The surface this nanobody covers on its target, a bacterial YgiT-type zinc finger domain-containing protein, has two main parts. One is the loop at the target's N terminus, which lies against the binder's framework, CDR1 and CDR2. The other is a strand leading into a helix, with CDR3 running alongside it.

Target sequence: MKCIVCNHGHTQPGTMTATLERADTTIVVKEVPADVCDNCGEEYLSQAISAQLLKQAEEAVKAGIQVDVRKYKSAA

Starting nanobody: QVQLVESGGGLVQAGGSLRLSCAASGSSVGDHIMGWYRQAPGKQRELVAAIKPDGSTDYADSVKGRFTISRDNAKNTVYLQMNSLKPGDTAVYYCNLVEREDKFNVLYWGQGTQVTVSS

The two are predicted to dock like this:
């Protein structure tokens, strides 16, 4: 799919590392499914995957976690 | 929850015009890259037009001079004015919103609206 940011490259299936900071909590989620532009490197997540990341960040805040590093897990 | 709803598709004769609308909720169209993609049967989804927060626009070569993307921030709506339509423009047209989160982008899509151009 043509990259909407640079209008030159095309997105390719890949993974990325997402860092989410909320209040005093930082989580780093590795191996997140993403489409990555082969020209400019912009990383694109689906709304479903993004919702999972935000849910994990909210849960970490409620649990009092300060820093955690984890791998992405898809919902069932 | 970001939601995008396309409208304005239909059947039109070659040489005709249509205006597509994309009403957004849960996010402001003026703060994000907004785009229109299209997908014809048996083909991959292709970028048609994009509008950025600074107002700059980009178009696929196949539609330059015929299509115009615009937005109305007060109505939180993005438009695609399609003039001089050709049978090759027949496709499902999808509205797209790119939300920037820290270092990555999140893509939101509408369900699409069918445009059919008869010869």
């Amino acid at each position: 799919m043509k990259c909407i940011v640079c209008n030159h490259g095309h997105t390719q299936p890949g993974t990325m590392t997402a860092t989410l900071e909320r209040a005093d909590t930082t989580i780093v989620v590795k191996e997140v499914p993403a489409d990555v532009c082969d020209n400019c490197g912009e990383e694109y997540l689906s709304q479903a995957i993004s919702a999972q990341l935000l849910k994990q960040a909210e849960e970490a805040v409620k649990a009092g976690i300060q820093v955690d590093v984890r791998k992405y897990k898809s919902a069932a | 929850q970001v939601q995008l709803v396309e409208s304005g598709g239909g059947l039109v004769q070659a040489g005709g015009s249509l205006r597509l609308s994309c009403a957004a909720s849960g996010s402001s169209v003026g703060d994000h890259i907004m785009g229109w993609y299209r997908q014809a049967p048996g083909k991959q989804r292709e970028l048609v037009a994009a509008i950025k927060p600074d107002g700059s626009t980009d178009y696929a070569d196949s539609v330059k001079g015929r299509f115009t993307i615009s937005r109305d921030n007060a109505k939180n709506t993005v438009y695609l004015q399609m003039n001089s339509l050709k049978p090759g423009d027949t496709a499902v047209y999808y509205c797209n919103l790119v939300e920037r989160e820290d270092k990555f982008n999140v893509l939101y899509w509408g369900q699409g609206t069918q445009v059919t151009v008869s010869s």

Nothing here is measured in a lab: the structures and the effect of each substitution are computed predictions. Numbering is sequential along each chain, not by an antibody scheme, and residues belong to the binder unless marked as the target's. Each variant is made from, and compared with, the best design so far, called the parent.

At the outset, I33, Y37, L47, A50 and V98 surround target I4. In CDR3, N105 and L107 pair their backbones with the target strand, and R100 forms a salt bridge with target E42.

The first variant is G35L, and the predicted verdict is a large loss. G35, in CDR1, only grazes target I4, and with leucine there the binder has no reliable modelled placement. The glycine probably leaves room for target I4 that a leucine would take away.

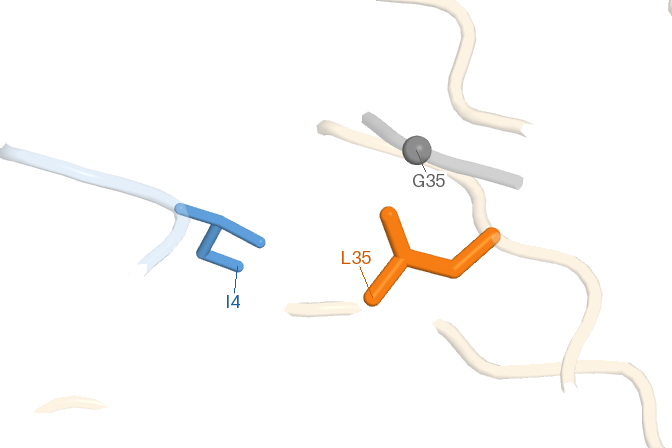
G35L beside target I4, with the old side chain in gray, the new one in orange and target residues in blue. Each close-up shows one of several predicted models, with close polar atoms joined by dashes; the description keeps to bonds found in a majority of the models.

After M34I/R100H/V106L, the binder is expected to lose much of the parent's affinity. In the parent, M34 in CDR1 brushes target I4, R100 pairs with target E42, and V106 in CDR3 rests against target Q47 and S50. The variant gives no dependable complex to inspect. Histidine is shorter than arginine and mostly neutral, so a lost salt bridge is plausible, but the three effects cannot be separated.

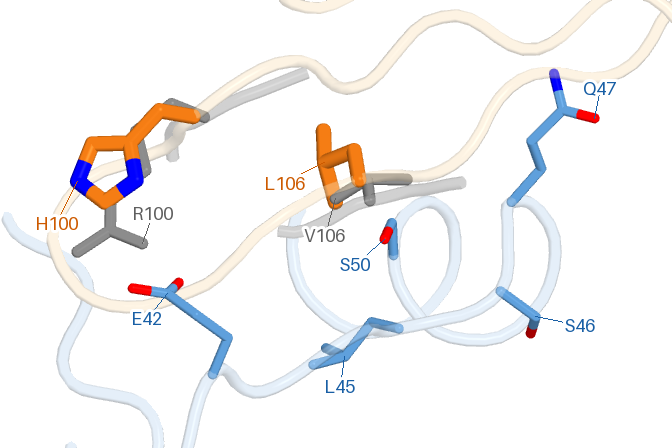
V106L and R100H with target E42, Q47 and S50.

The predicted outcome of L107W is a gain in binding, and this variant becomes the parent. Leucine contacts target Y44, whereas tryptophan also reaches target M1 and T11, keeping the backbone hydrogen bond to target L45. Meanwhile V98 shifts from target I4 to target Y44. The broad indole ring seems to help by covering surface between the target's N terminus and strand that leucine cannot span.

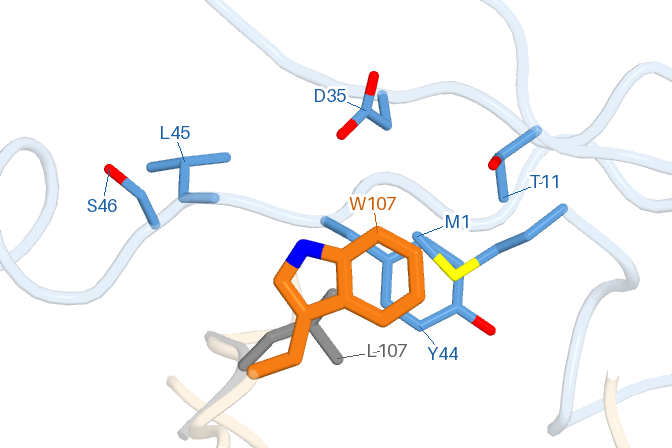
L107W with target M1, T11, Y44 and L45.

Set against this parent, K52I is predicted to underperform. The CDR2 lysine donates a hydrogen bond to the backbone of target V5, while isoleucine finds no lasting contact. A short hydrocarbon side chain cannot replace that donor, which likely explains the loss.

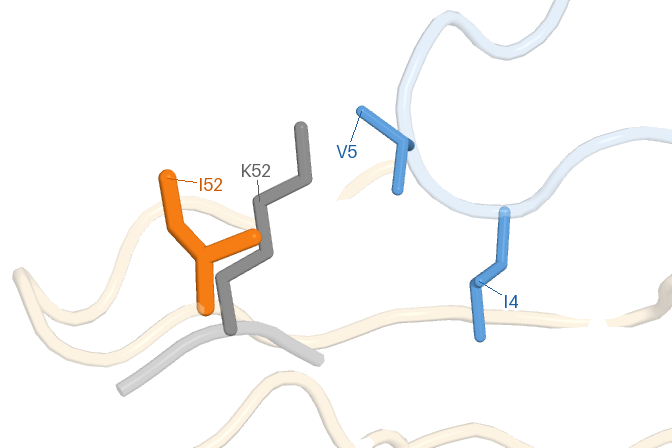
K52I near target I4 and V5.

With R100L/F104G/N105D in place, the binder falls below the parent in predicted binding. All three lie in CDR3. L100 gives up the salt bridge, and G104 hardly reaches target M16 and L45, where the phenyl ring used to rest. N105 hydrogen-bonds to target E42, but D105 puts a negative charge beside it and also loses the backbone pairing with target E43. Any of these could contribute.

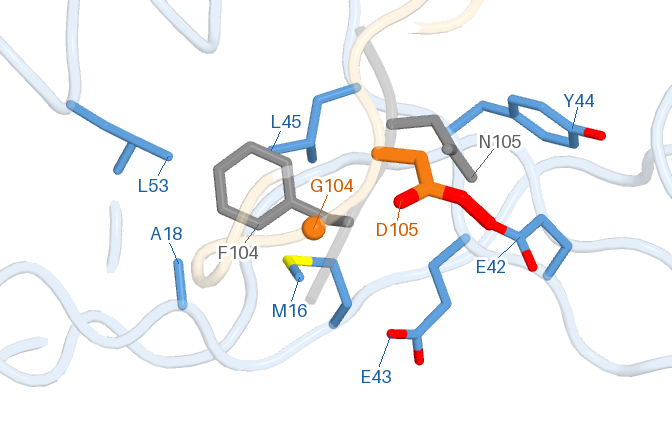
N105D and F104G with target M16, E42, E43 and L45.

D58Y/N105Y: a better binder by prediction, and the new parent. In CDR2, Y58 keeps the aspartate's contact with target N7 and adds a hydrogen bond to target K2. Y105 trades the asparagine's side-chain hydrogen bonds for a ring lying against target V5, E42 and Y44, with the backbone pairing intact. V98 also regains target I4. Both tyrosines look useful, though neither is tested alone.

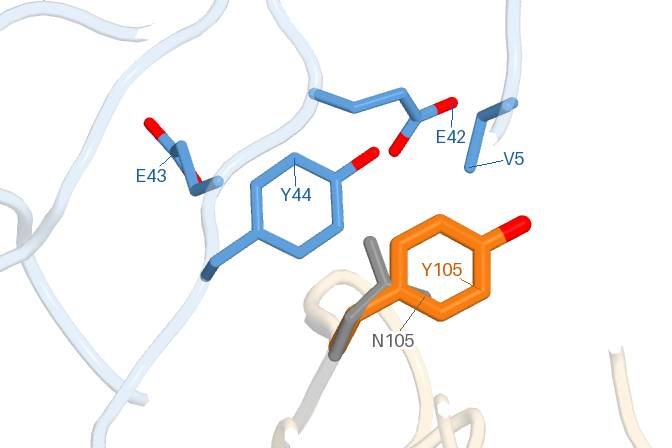
N105Y with target V5, E42, E43 and Y44.

For W107F, the computed verdict is a large loss. The parent's tryptophan now touches target M1, T11, D35 and Y44. Phenylalanine keeps target M1 and Y44 and picks up target I4, but misses the other two, and Y37 loses its hydrogen bond to the backbone of target K2. New contacts elsewhere, including a salt bridge from E101 to target R22, do not compensate. The site appears to need the indole's reach as well as an aromatic face.

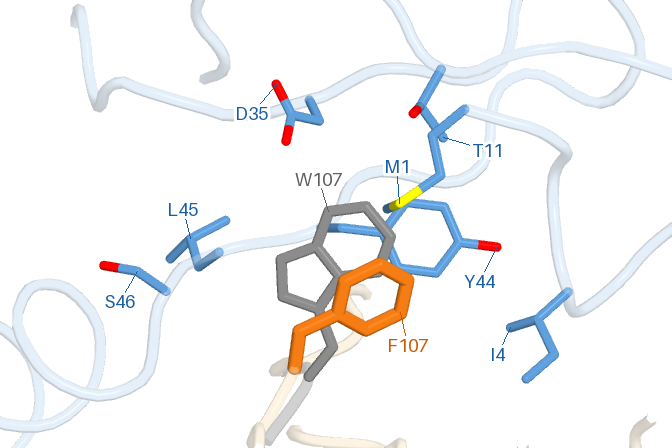
W107F with target M1, I4, T11, D35 and Y44.

After I33L/G35A/R100N, modelled affinity is far below the parent's. I33 contacts target I4 and V5, but L33 keeps only the former. A35 presses on target I4 while Y37 and V98 lose hold of it, and K52 loses its hydrogen bond. N100 has no stable partner in place of the salt bridge. The added methyl may displace the target loop, although the other substitutions could matter as much.

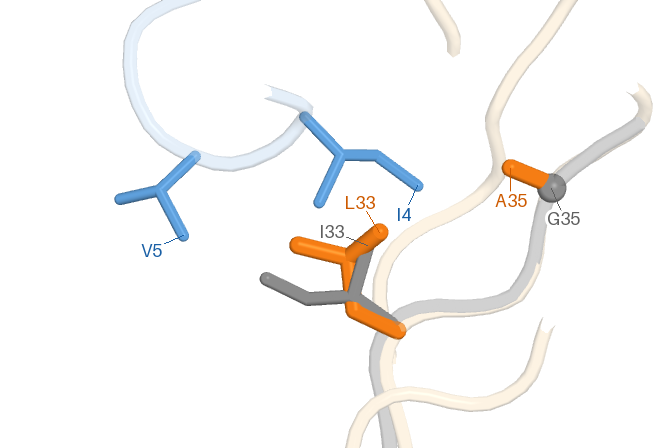
I33L and G35A beside target I4 and V5.

The outcome of Y108F is no real change in predicted binding, so the parent keeps its tyrosine. Either ring at this CDR3 position lies against target Q47, suggesting that the hydroxyl adds little.

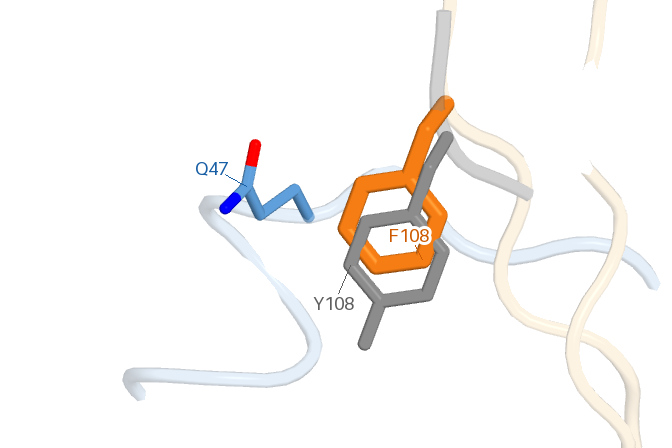
Y108F beside target Q47.

Compared with the parent, N96S is predicted to bind less well. N96, at the base of CDR3, has only a glancing contact with target I4. Serine loses it, and W107 no longer touches target D35. These small changes do not explain the result well, though the asparagine may support the shape of CDR3.

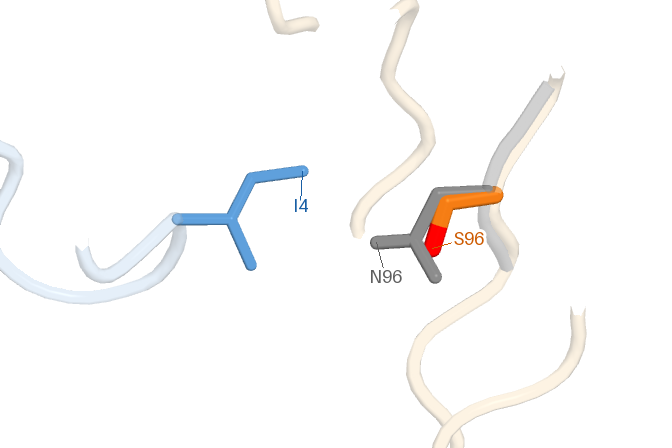
N96S near target I4.

With G35F/Y105H/V106Y in place, the binder is predicted to underperform the parent badly, and it cannot be placed on the target with confidence. The variant shrinks the ring that covers target V5, E42 and Y44, and adds bulk facing target I4 and S50. Given G35L, crowding by F35 is a reasonable suspect, but it is not isolated here.

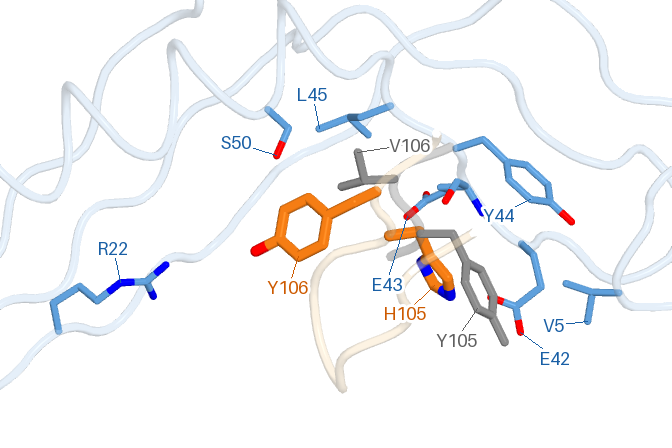
Y105H and V106Y, laid onto the parent's pose, with target V5, E42, Y44 and S50.

Y58L/R100F: a much worse binder in the prediction. Leucine still touches target N7 but cannot make the tyrosine's hydrogen bond to target K2, and phenylalanine cannot pair with the charge of target E42. The hold on the N-terminal loop also loosens, as I33 loses target V5 and Y37 loses target K2 and I4. Both substitutions seem to remove a polar interaction without adding packing in return.

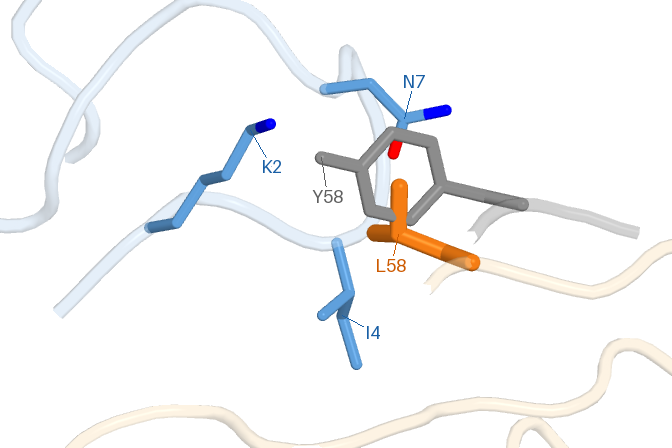
Y58L with target K2, I4 and N7.

Next is G35S, and the predicted verdict is a large loss. Serine, like glycine, only skims target I4, and the one contact lost is between I33 and target V5. That hardly accounts for so large a drop, but the result fits the idea that even a small side chain here disturbs the seating of the loop.

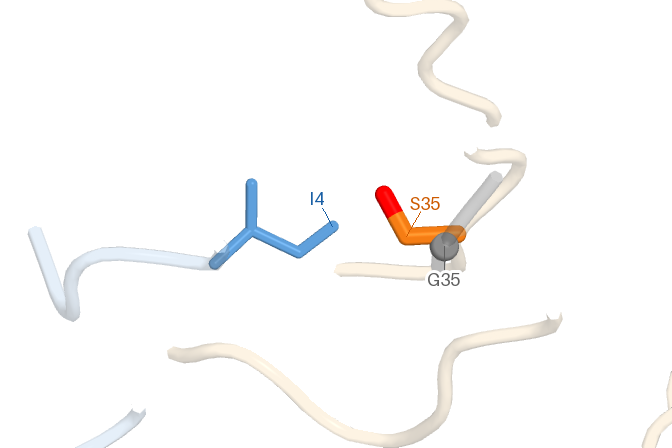
G35S beside target I4.

After Y105E/V106T, the binder is expected to show a large loss of affinity. E105 retains the backbone pairing, but loses the tyrosine's contact with target V5 and sets a carboxylate near target E42. T106 keeps valine's contact with target S50, adds a hydrogen bond to it and touches target Q47, while V98, F104 and W107 each lose a contact. Charge repulsion is a likely contributor, as with N105D, though both acids arrive with other substitutions.

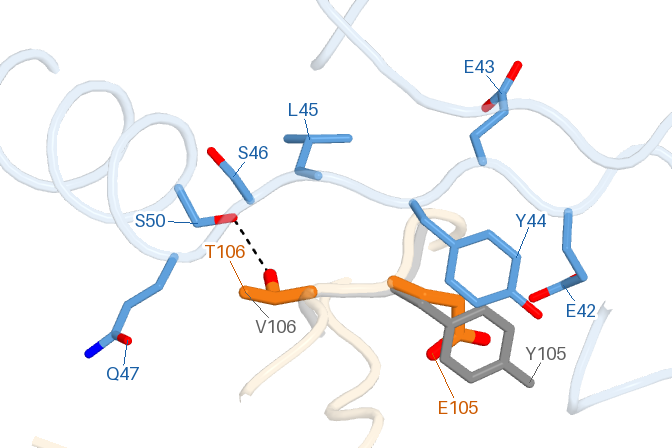
Y105E and V106T with target E42, Y44, Q47 and S50.

The computed outcome of K103H is a gain in binding, and it is carried forward. The CDR3 lysine scarcely meets target E43, whereas histidine lies against target T19 and hydrogen-bonds to its backbone. Its neighbours engage too: E101 forms a salt bridge with target R22, D102 bonds to the backbone of target E21, and F104 reaches target A18. The compact, polar ring appears to settle CDR3 against a second stretch of the target.

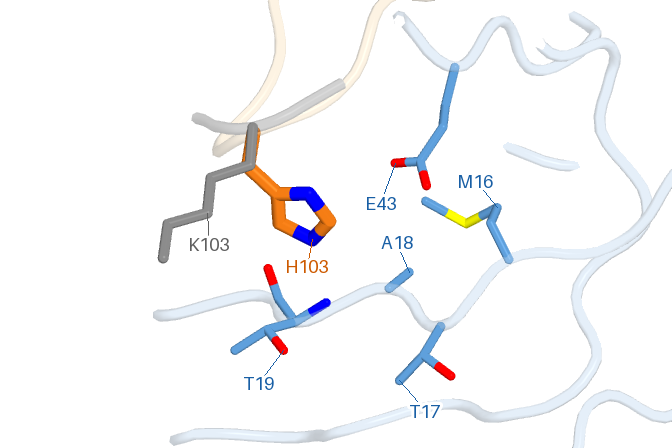
K103H with target A18, T19 and E43.

Against the updated parent, V106R is predicted to underperform by a wide margin. Arginine keeps valine's contact with target S50 and adds a hydrogen bond to it, but H103 loses its bond to target T19. Fitting a long, charged side chain against the helix may shift CDR3, at a cost the new bond does not repay.

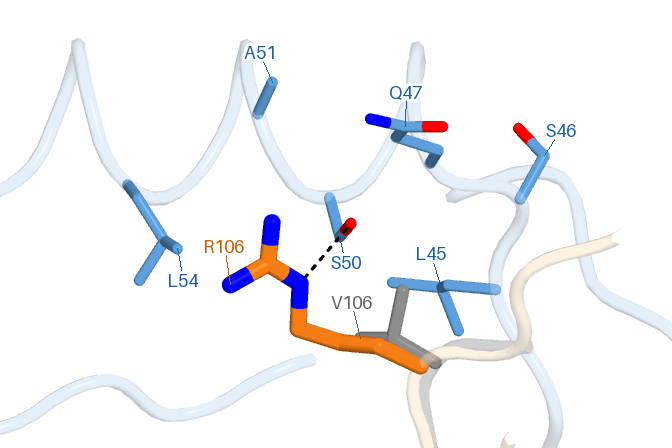
V106R with target Q47, S50, A51 and L54.

With G35D in place, modelled binding falls far short of the parent's. Aspartate makes fuller contact with target I4 than glycine does, and K52 loses its bond to target V5. Holding a carboxylate against a hydrocarbon side chain is costly, and the extra volume probably moves the loop as well.

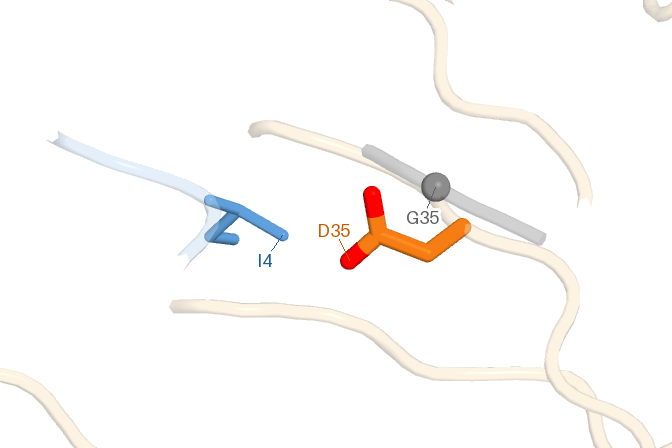
G35D beside target I4.

H32N/K52Y/D102G: a better predicted binder, which becomes the parent. Position 32, in CDR1, has no persistent target contact before or after. Y52 replaces lysine's bond to target V5 with hydrogen bonds to target N7 and the backbone of target I4. In CDR3, G102 gives up the aspartate's contacts with target L20, E21 and R22, including a salt bridge, and V98 loses target I4. The tyrosine offers the most visible explanation, but a more flexible CDR3 or an indirect effect of N32 could also contribute.

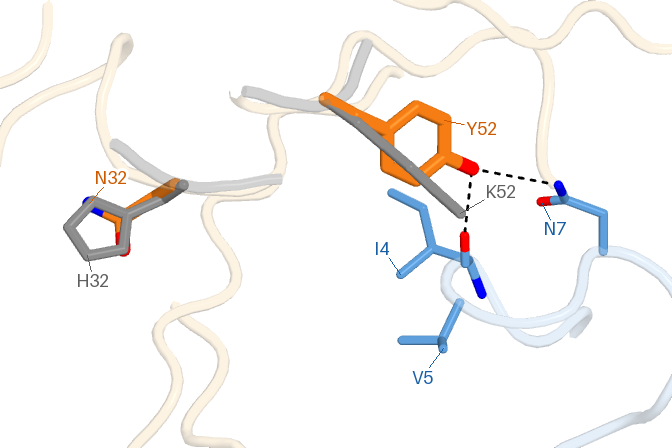
K52Y and H32N with target I4, V5 and N7.

The best design overall carries H32N/K52Y/D58Y/D102G/K103H/N105Y/L107W. It is predicted to bind far better than the starting nanobody, and its interface is modelled with confidence.

Final sequence: QVQLVESGGGLVQAGGSLRLSCAASGSSVGDNIMGWYRQAPGKQRELVAAIYPDGSTYYADSVKGRFTISRDNAKNTVYLQMNSLKPGDTAVYYCNLVEREGHFYVWYWGQGTQVTVSS

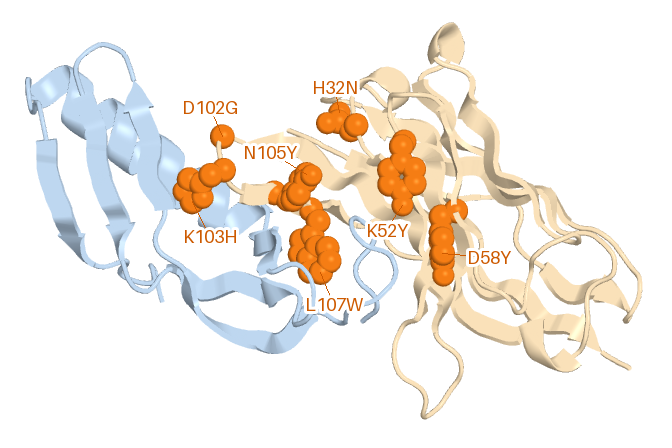
The whole final complex, with the target in pale blue, the binder in pale orange and side chains that differ from the start as orange spheres.

At the target's N-terminal loop, the predictions favor a hydrophobic cradle for target I4, built from I33, Y37, L47 and A50, with glycine at 35. Leucine, serine and aspartate at 35 each cause a large predicted loss on their own. Around the rim, they favor side chains at 52 and 58 that can reach the loop and hydrogen-bond to it. Tyrosine fills both roles in the best design, although each arrives with other substitutions.

Along the strand, the predictions favor a CDR3 that pairs its backbone with target E43 and L45 and covers the neighbouring surface with rings. Tryptophan at 107 and histidine at 103 have the clearest support, while the evidence for F104, Y105 and the R100 salt bridge comes from combined substitutions. Position 108 accepts tyrosine or phenylalanine, and N96 and a compact V106 are best retained. The things to avoid, on these predictions, are any side chain at 35, an acid at 105 facing target E42, arginine at 106 and a smaller residue at 107.